User: How can a small helical binder grip a site made partly of loops, where nonpolar side chains and backbone lie among charged groups? The target is a CoA-binding protein from Actinomycetota, possibly a single domain of it, and the binder is a 77-residue minibinder.

Target: MLKERAAVIAVVGATDHLEKYGAIIYRDLKGRGHRVLAVNPNTETVDDDPAYPSLRDLPEKPDIVDFVVPADIGLGVAKTAVASGLNNIWLQPGAESRELISFLEQSGLDYDYDSCIMVQARHARASR

Starting binder: NNLDNMSPEEVHGIFAQGPDNAGFVLRYLAEKGVTVDPEELHEIMAELFRLFRAAGDDAARFLRAAQEFMRRVVAAN

Here is the predicted structure of the unmutated complex.
Amino acid sequence: MLKERAAVIAVVGATDHLEKYGAIIYRDLKGRGHRVLAVNPNTETVDDDPAYPSLRDLPEKPDIVDFVVPADIGLGVAKTAVASGLNNIWLQPGAESRELISFLEQSGLDYDYDSCIMVQARHARASR
Amino acid sequence: NNLDNMSPEEVHGIFAQGPDNAGFVLRYLAEKGVTVDPEELHEIMAELFRLFRAAGDDAARFLRAAQEFMRRVVAAN
Repeated sequence: MLKERAAVIAVVGATDHLEKYGAIIYRDLKGRGHRVLAVNPNTETVDDDPAYPSLRDLPEKPDIVDFVVPADIGLGVAKTAVASGLNNIWLQPGAESRELISFLEQSGLDYDYDSCIMVQARHARASR
Repeated sequence: NNLDNMSPEEVHGIFAQGPDNAGFVLRYLAEKGVTVDPEELHEIMAELFRLFRAAGDDAARFLRAAQEFMRRVVAAN
């Protein structure tokens, strides 16, 4: 019962620019029934939901922080995540860099860049 | 312009900017008559960035690998 509860997911880089990955990811997670929180300092709304300028401004603590921004921007957001006591960082394809991953490792955060939150069930692929 | 007619440096630069390039990939697929769902797009993006990381600064190596991969994606659809 509780394990089927939708996760609270902060999407860093959520946007209404429909050609961008952050727009696709946000809408897909929302459509799957997750509670999604848009983090984007450049807009007040995403998909008619409130957007928050920073992880510090979120109305509740997310279970997962999903990064869909360039890694140099992501490094700053990761520092905010550490300062805010957040964990479970997911890096979408293209959001990773050696510097960002090194920071996450040295900070002791749990992170993943091989698993997409949208396709986690399908990503049980190569284990056998 | 698209993957088939851009220079290696232009394509490499697009991927160096991170995940904001989904539109570039989707436009290429659409021009080839291919539509993908979000899970398929994730798999395509994941492989392209894997190839990008494997090539490092070798833009020509990345372009050849990306073109070969995307040709297979198009052929499968």

Advisor: It has to cover the nonpolar surface while leaving charged groups either a partner or access to water. At the start, binder helix 2 lies against target Lys20, Tyr21 and the loops around Val69 and Gly94. Helix 3 runs from target Ile24 and Arg122, past Pro93, to Glu96. Every structure here, and every gain, loss or tie, is a computational estimate rather than a measurement. Each design is compared with the parent sequence, the best so far, and its edits carry forward only if it ranks better.

User: What happens with Phe49→Leu and Arg53→Val in the binder?

Advisor: The design ranks far worse. In the parent sequence, these helix 3 residues meet one target loop: Phe49 covers target Pro93 and Gly94, and Arg53 forms a salt bridge with target Glu96. The edited binder cannot be placed reliably. Losing the ring, the charge or both may be responsible.

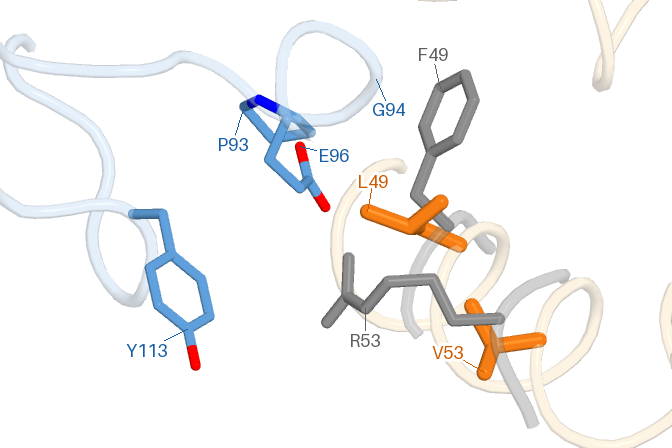
Phe49→Leu and Arg53→Val near target Pro93, Gly94 and Glu96, with old side chains gray, new ones orange and target residues blue. Each close-up shows one of several predicted models, with close polar atoms joined by dashes; the text follows the consensus of the predictions, so the two can differ.

User: What about Met45→Phe?

Advisor: It ranks about the same. Either side chain reaches from helix 3 to target Tyr21 and Pro93, and binder Ala22 picks up a contact with target Lys20. The ring seems to do the job that flexible methionine already does, so Met45 stays.

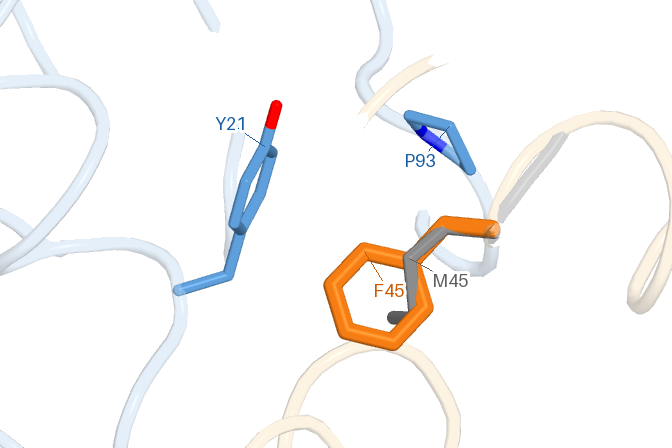
Met45→Phe beside target Tyr21 and Pro93.

User: And His42→Tyr, one turn away?

Advisor: The calculation treats it as a tie. Histidine rests against target Pro93 and Cys116. Tyrosine keeps both, reaches target Ser115 and Met118, and hydrogen-bonds to the backbone of Ser115 and Cys116. Binder Leu41 also meets target Tyr21. The new hydrogen bonds may only repay the cost of taking those polar groups out of water.

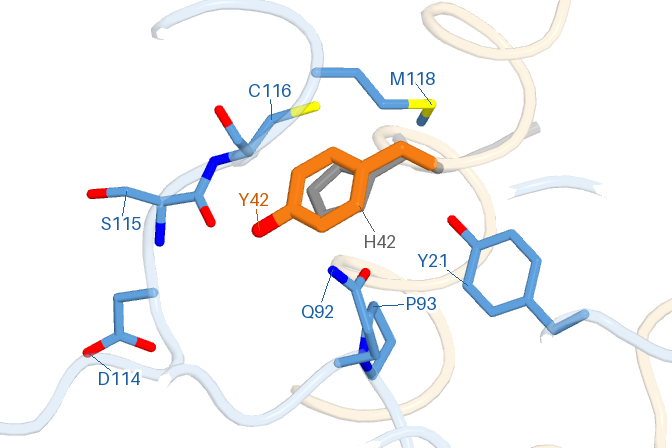
His42→Tyr with target Pro93, Ser115, Cys116 and Met118.

User: How do Gln17→Asn and Met45→Trp fare together?

Advisor: This design is inferior by the score. Binder position 17, in helix 1, only grazes target Pro70 either way. Tryptophan keeps target Pro93 but loses methionine's contact with Tyr21. Elsewhere, binder Leu41 gains that tyrosine, and binder Glu39 stops packing against target Arg122. The bulky indole may fit poorly, though neither edit is isolated.

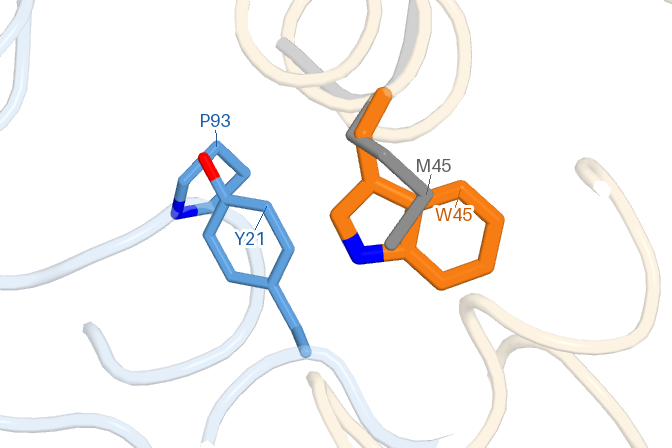
Met45→Trp beside target Tyr21 and Pro93.

User: What do Pro19→Lys and Glu39→Arg do?

Advisor: They are strongly disfavored by the calculation, which finds no dependable binding arrangement. Binder Pro19, in helix 2, ordinarily nestles among target Val68, Val69, Pro70, Gly94 and Ala95, while Glu39, in helix 3, touches target Val119 and pairs with Arg122. One edit brings a charge to a nonpolar spot and the other reverses a complementary charge, so either could hurt.

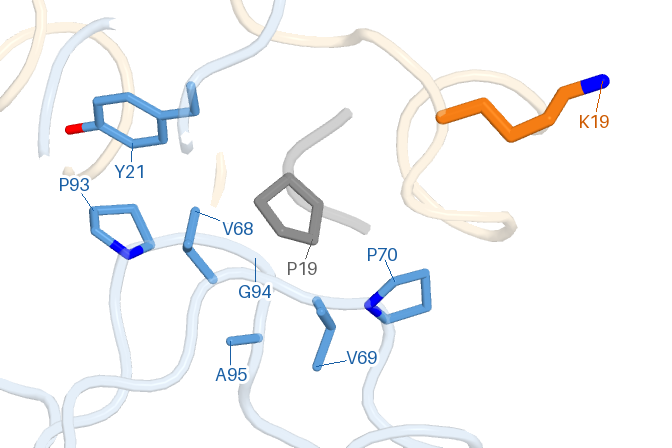
Pro19→Lys, laid onto the parent sequence's pose, among target Val68, Val69, Pro70, Gly94 and Ala95.

User: Suppose the edits are Gly23→Leu and Glu39→Met?

Advisor: That design ranks worse. In helix 2, glycine's backbone hydrogen bond to the backbone of target Glu19 gives way to leucine packing against that residue. Methionine meets target Met118 in place of Val119 and Arg122, and cannot form the salt bridge. Binder Leu41 also loses target Ile24. A new salt bridge from binder Arg53 to target Asp114 apparently does not make up for these losses.

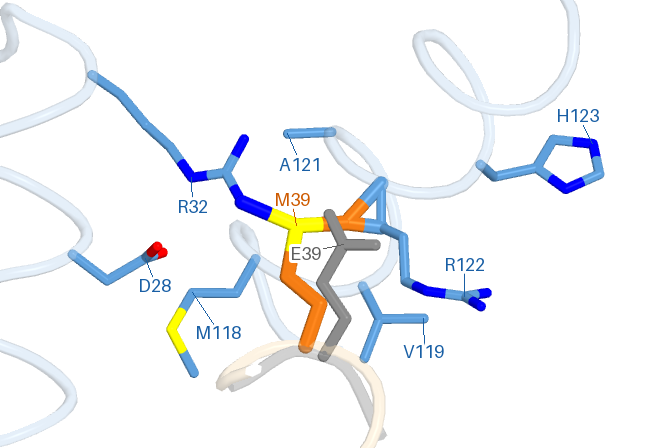
Glu39→Met near target Met118, Val119 and Arg122.

User: What does Gln17→Leu give?

Advisor: The ranking is essentially unchanged. Like glutamine, leucine only brushes target Pro70. A nonpolar side chain generally helps when it can be buried, and this position probably lies too far out for that.

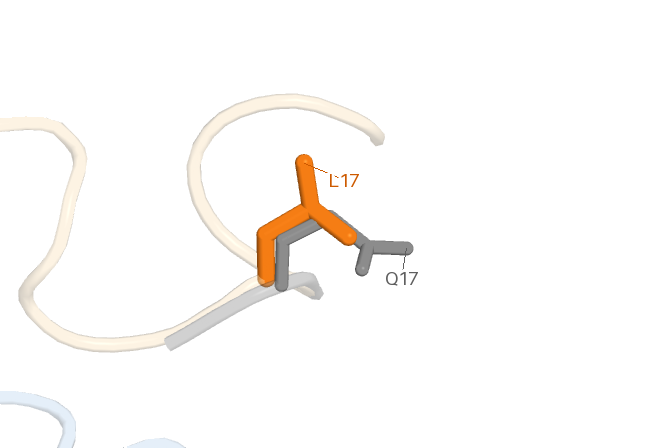
Gln17→Leu, with no target residue near enough to draw.

User: How about Asp20→Ile with Leu41→Val?

Advisor: The calculation disfavors the pair. Binder Asp20, in helix 2, lies against target Lys20, whereas isoleucine contacts target Pro70, which binder Pro19 now loses. In helix 3, the shorter valine hardly reaches target Ile24, leucine's packing partner. Either rearrangement around helix 2 or the shorter reach could account for the decline.

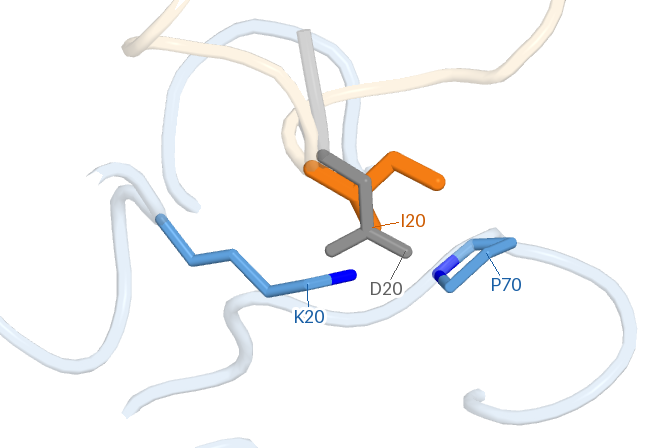
Asp20→Ile with target Lys20 and Pro70.

User: And Pro19→Ser with Ala22→Met?

Advisor: The result is far inferior by the score, with no trustworthy placement of the binder. Serine lacks the nonpolar ring that sits between the target loops, and methionine needs more room than binder Ala22 occupies against target Tyr21. Both are plausible problems for helix 2, and this design cannot separate them.

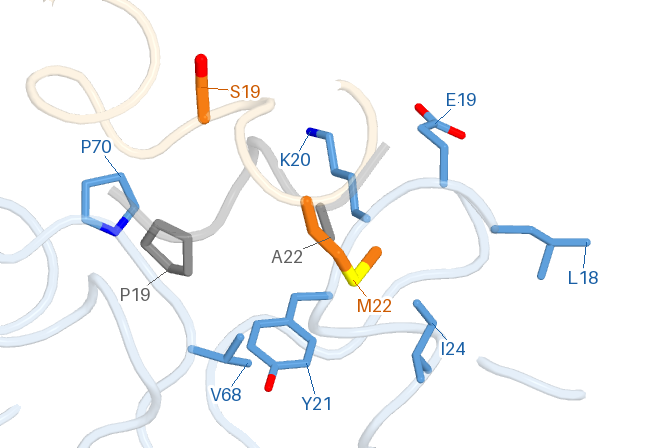
Pro19→Ser and Ala22→Met, laid onto the parent sequence's pose, near target Tyr21, Val68 and Pro70.

User: What comes of Glu39→Arg with Phe49→Gln?

Advisor: It ranks worse than the parent sequence. Arginine still touches target Val119 and Arg122, but two positive charges now sit close together in place of a salt bridge. Glutamine keeps target Gly94 and loses Pro93. Repulsion is a reasonable suspect, as is reduced coverage of the loop.

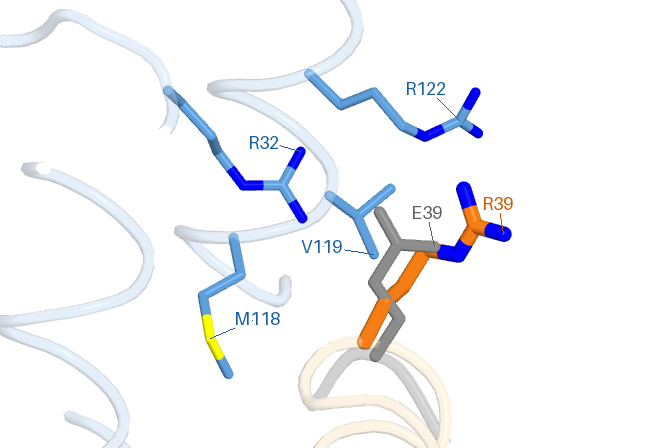
Glu39→Arg beside target Val119 and Arg122.

User: And Phe49→Gln alone?

Advisor: It is neither favored nor disfavored. Here glutamine covers both target Pro93 and Gly94, as phenylalanine does, so an aromatic ring appears dispensable. That points to Glu39→Arg as the liability in the preceding design, by itself or in combination.

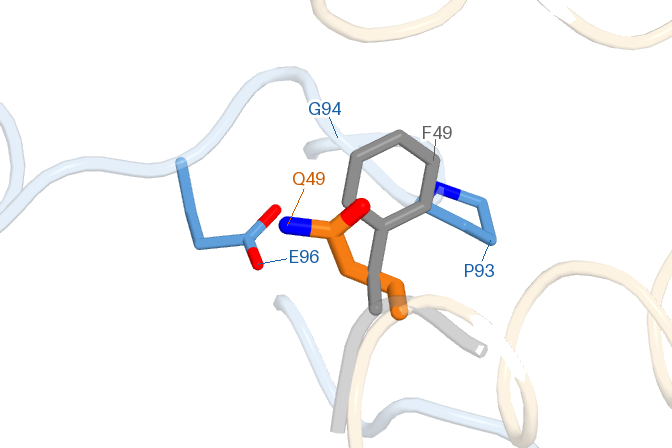
Phe49→Gln near target Pro93, Gly94 and Glu96.

User: What is the effect of His42→Val?

Advisor: Valine is inferior by the score. It retains target Pro93 but loses histidine's contact with Cys116. A short, branched side chain probably cannot span the two target loops, and valine is also a relatively poor helix former.

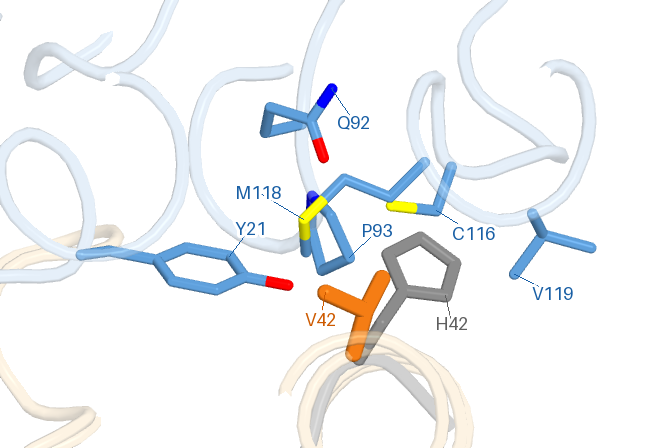
His42→Val with target Pro93 and Cys116.

User: How does Arg53→Leu compare?

Advisor: It ranks worse. Arginine both lies against target Glu96 and pairs with its charge, while the shorter, neutral leucine scarcely reaches it. This single edit suggests that a long, positive side chain is useful at this end of helix 3.

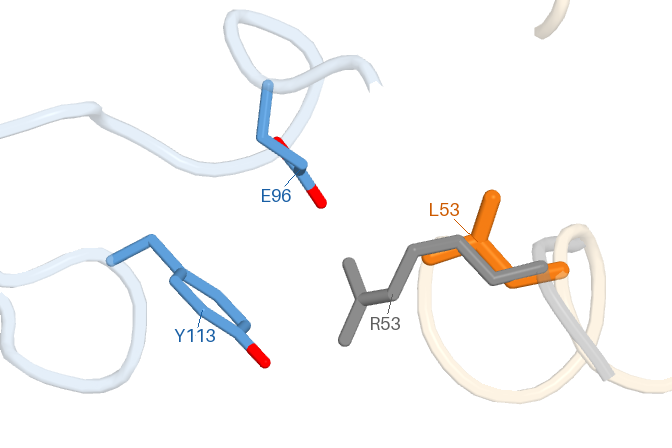
Arg53→Leu near target Glu96 and Tyr113.

User: What about Pro19→Asp?

Advisor: The calculation disfavors it heavily. Proline's fit among the target's valines, Pro70, Gly94 and Ala95 gives way to a complex too uncertain to interpret. Burying a carboxylate there is likely costly, and proline's rigid backbone may matter too. All three designs that replace binder Pro19 fall steeply, and this one needs no second edit to do so.

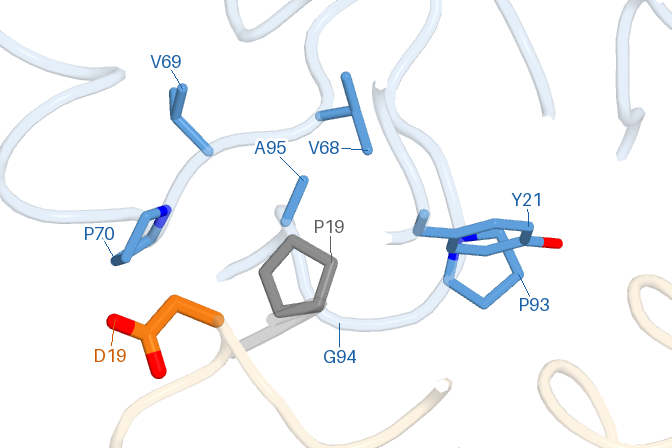
Pro19→Asp, laid onto the parent sequence's pose, among target Val68, Val69, Pro70, Gly94 and Ala95.

User: And Phe49→His?

Advisor: This design ranks better and becomes the parent sequence. Histidine covers target Pro93 and Gly94, as phenylalanine does. Binder Leu41 gains target Tyr21 and binder Glu39 loses its packing against target Arg122, but both shifts also occur without any improvement. A smaller, polar ring may suit this stretch of backbone, combining phenylalanine's flat face with polarity like glutamine's. The contacts alone do not settle it.

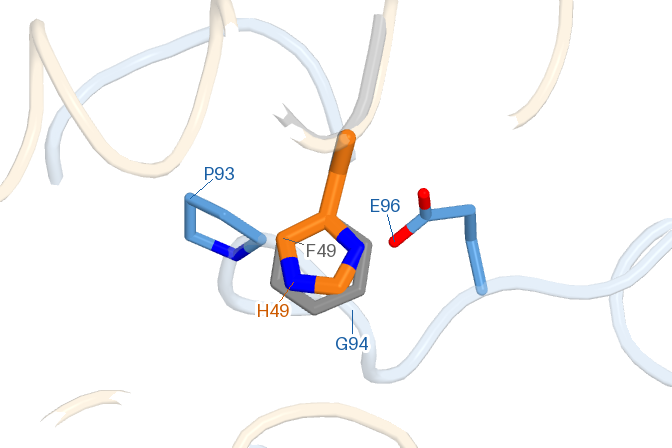
Phe49→His near target Pro93, Gly94 and Glu96.

User: With His49 in place, what does Ala46→Ser do?

Advisor: The two are about level by the score. Alanine, in helix 3, sits against target Pro93, and serine only skims it. That small contact seems to matter little, and Ala46 stays.

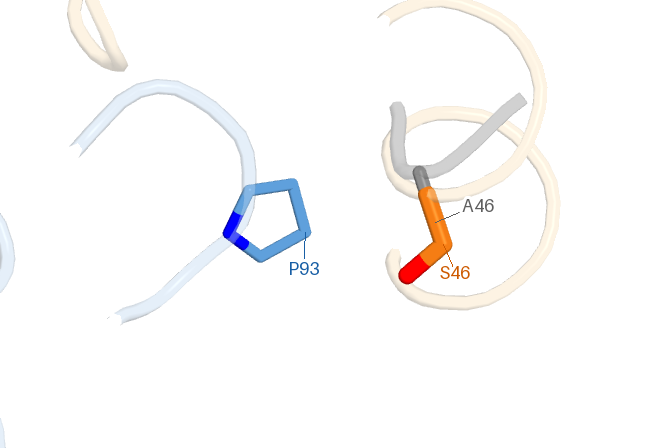
Ala46→Ser beside target Pro93.

User: What happens with Ile14→Val?

Advisor: It ranks much the same. Neither side chain makes a lasting target contact from helix 1, and the binder appears to tolerate being one carbon smaller here.

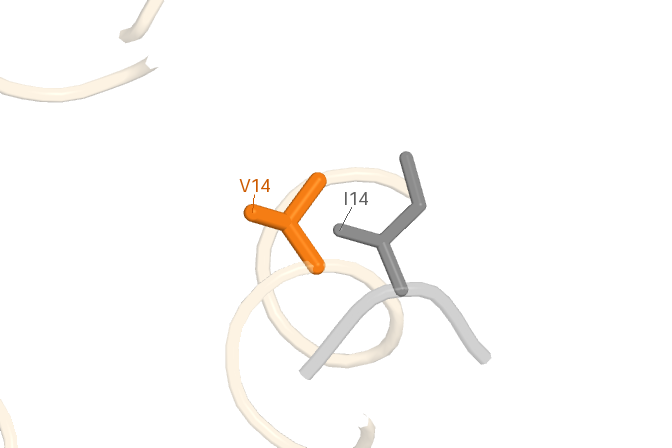
Ile14→Val, with no target residue near enough to draw.

User: How does His42→Phe fare?

Advisor: The calculation has no clear preference. Phenylalanine keeps target Pro93 and Cys116 and adds Ser115. Binder Glu39 gains target Met118, while binder Met45 loses target Tyr21. Taken with tyrosine and valine, this suggests that a ring spanning both loops matters more than hydrogen bonding. His42 stays.

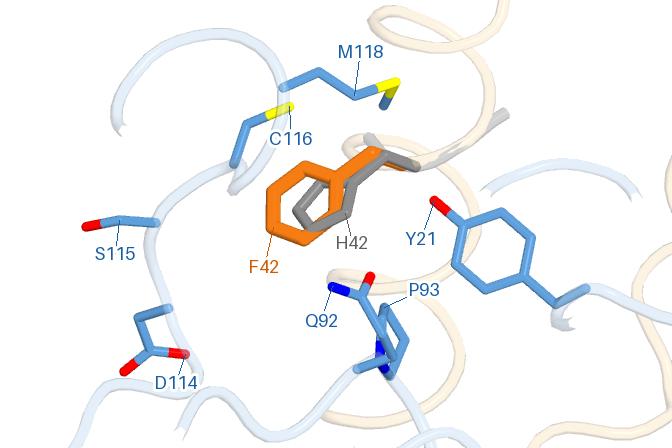
His42→Phe with target Pro93, Ser115 and Cys116.

User: What about Asn21→Ser with Arg64→Glu?

Advisor: The design is far superior by the score, and both edits are kept. Neither binder position, 21 in helix 2 or 64 in helix 4, consistently touches the target before or after. Binder Pro19 even loses target Pro70, and binder Gly23 loses its backbone hydrogen bond to target Glu19, so the contacts do not explain the gain. An effect on the binder's fold or overall charge is possible, but neither edit can take the credit alone.

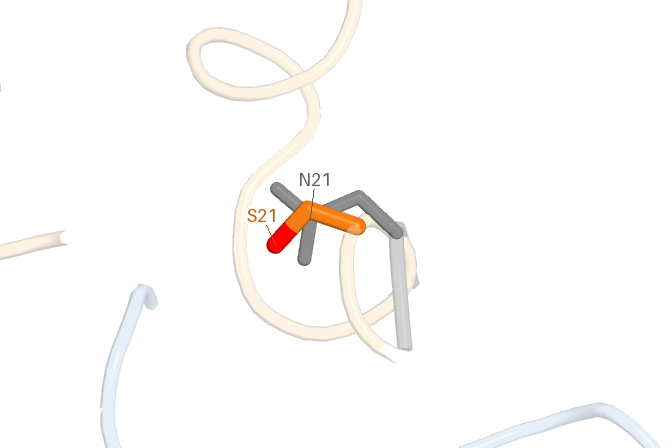
Asn21→Ser, with no target residue near enough to draw.

User: Which design is best overall?

Advisor: The one carrying Asn21→Ser, Phe49→His and Arg64→Glu. It ranks far better than the start, and its interface is predicted with confidence.

Final binder: NNLDNMSPEEVHGIFAQGPDSAGFVLRYLAEKGVTVDPEELHEIMAELHRLFRAAGDDAARFLEAAQEFMRRVVAAN

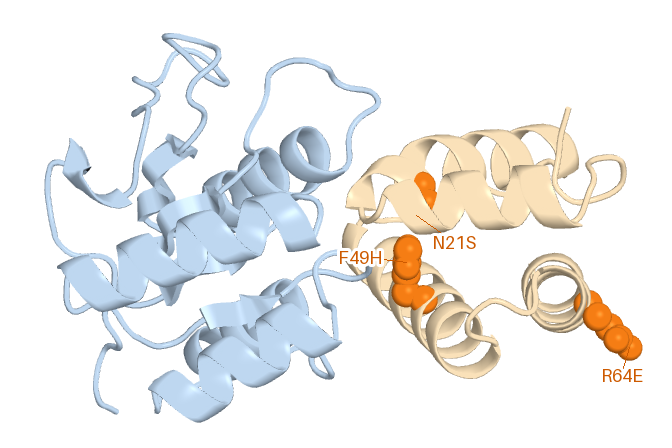
The whole final complex, with the target pale blue, the binder pale orange and the side chains that differ from the start as orange spheres.

User: What does this target want from a binder?

Advisor: The predictions favor a largely nonpolar center flanked by matched charges. On binder helix 2, that means Pro19 tucked against target Tyr21, Val68, Val69, Gly94 and Ala95, with binder Asp20 and Ala22 beside target Lys20 and Tyr21.

On helix 3, they favor a ring at position 42 spanning target Pro93 and Cys116, methionine or phenylalanine at 45 against target Tyr21 and Pro93, and histidine at 49 over target Pro93 and Gly94. Binder Leu41 and the unedited Pro38 add packing, while Glu39 and Arg53 form salt bridges with target Arg122 and Glu96, respectively. Outside the contact surface, binder Ser21 and Glu64 are favored as a pair.

The clearest things to avoid, by these predictions, are replacing binder Pro19, shrinking position 42 to valine and giving up the charge at 53. Designs that remove or reverse the charge at 39, or put tryptophan at 45, are also disfavored, though that evidence comes from paired edits.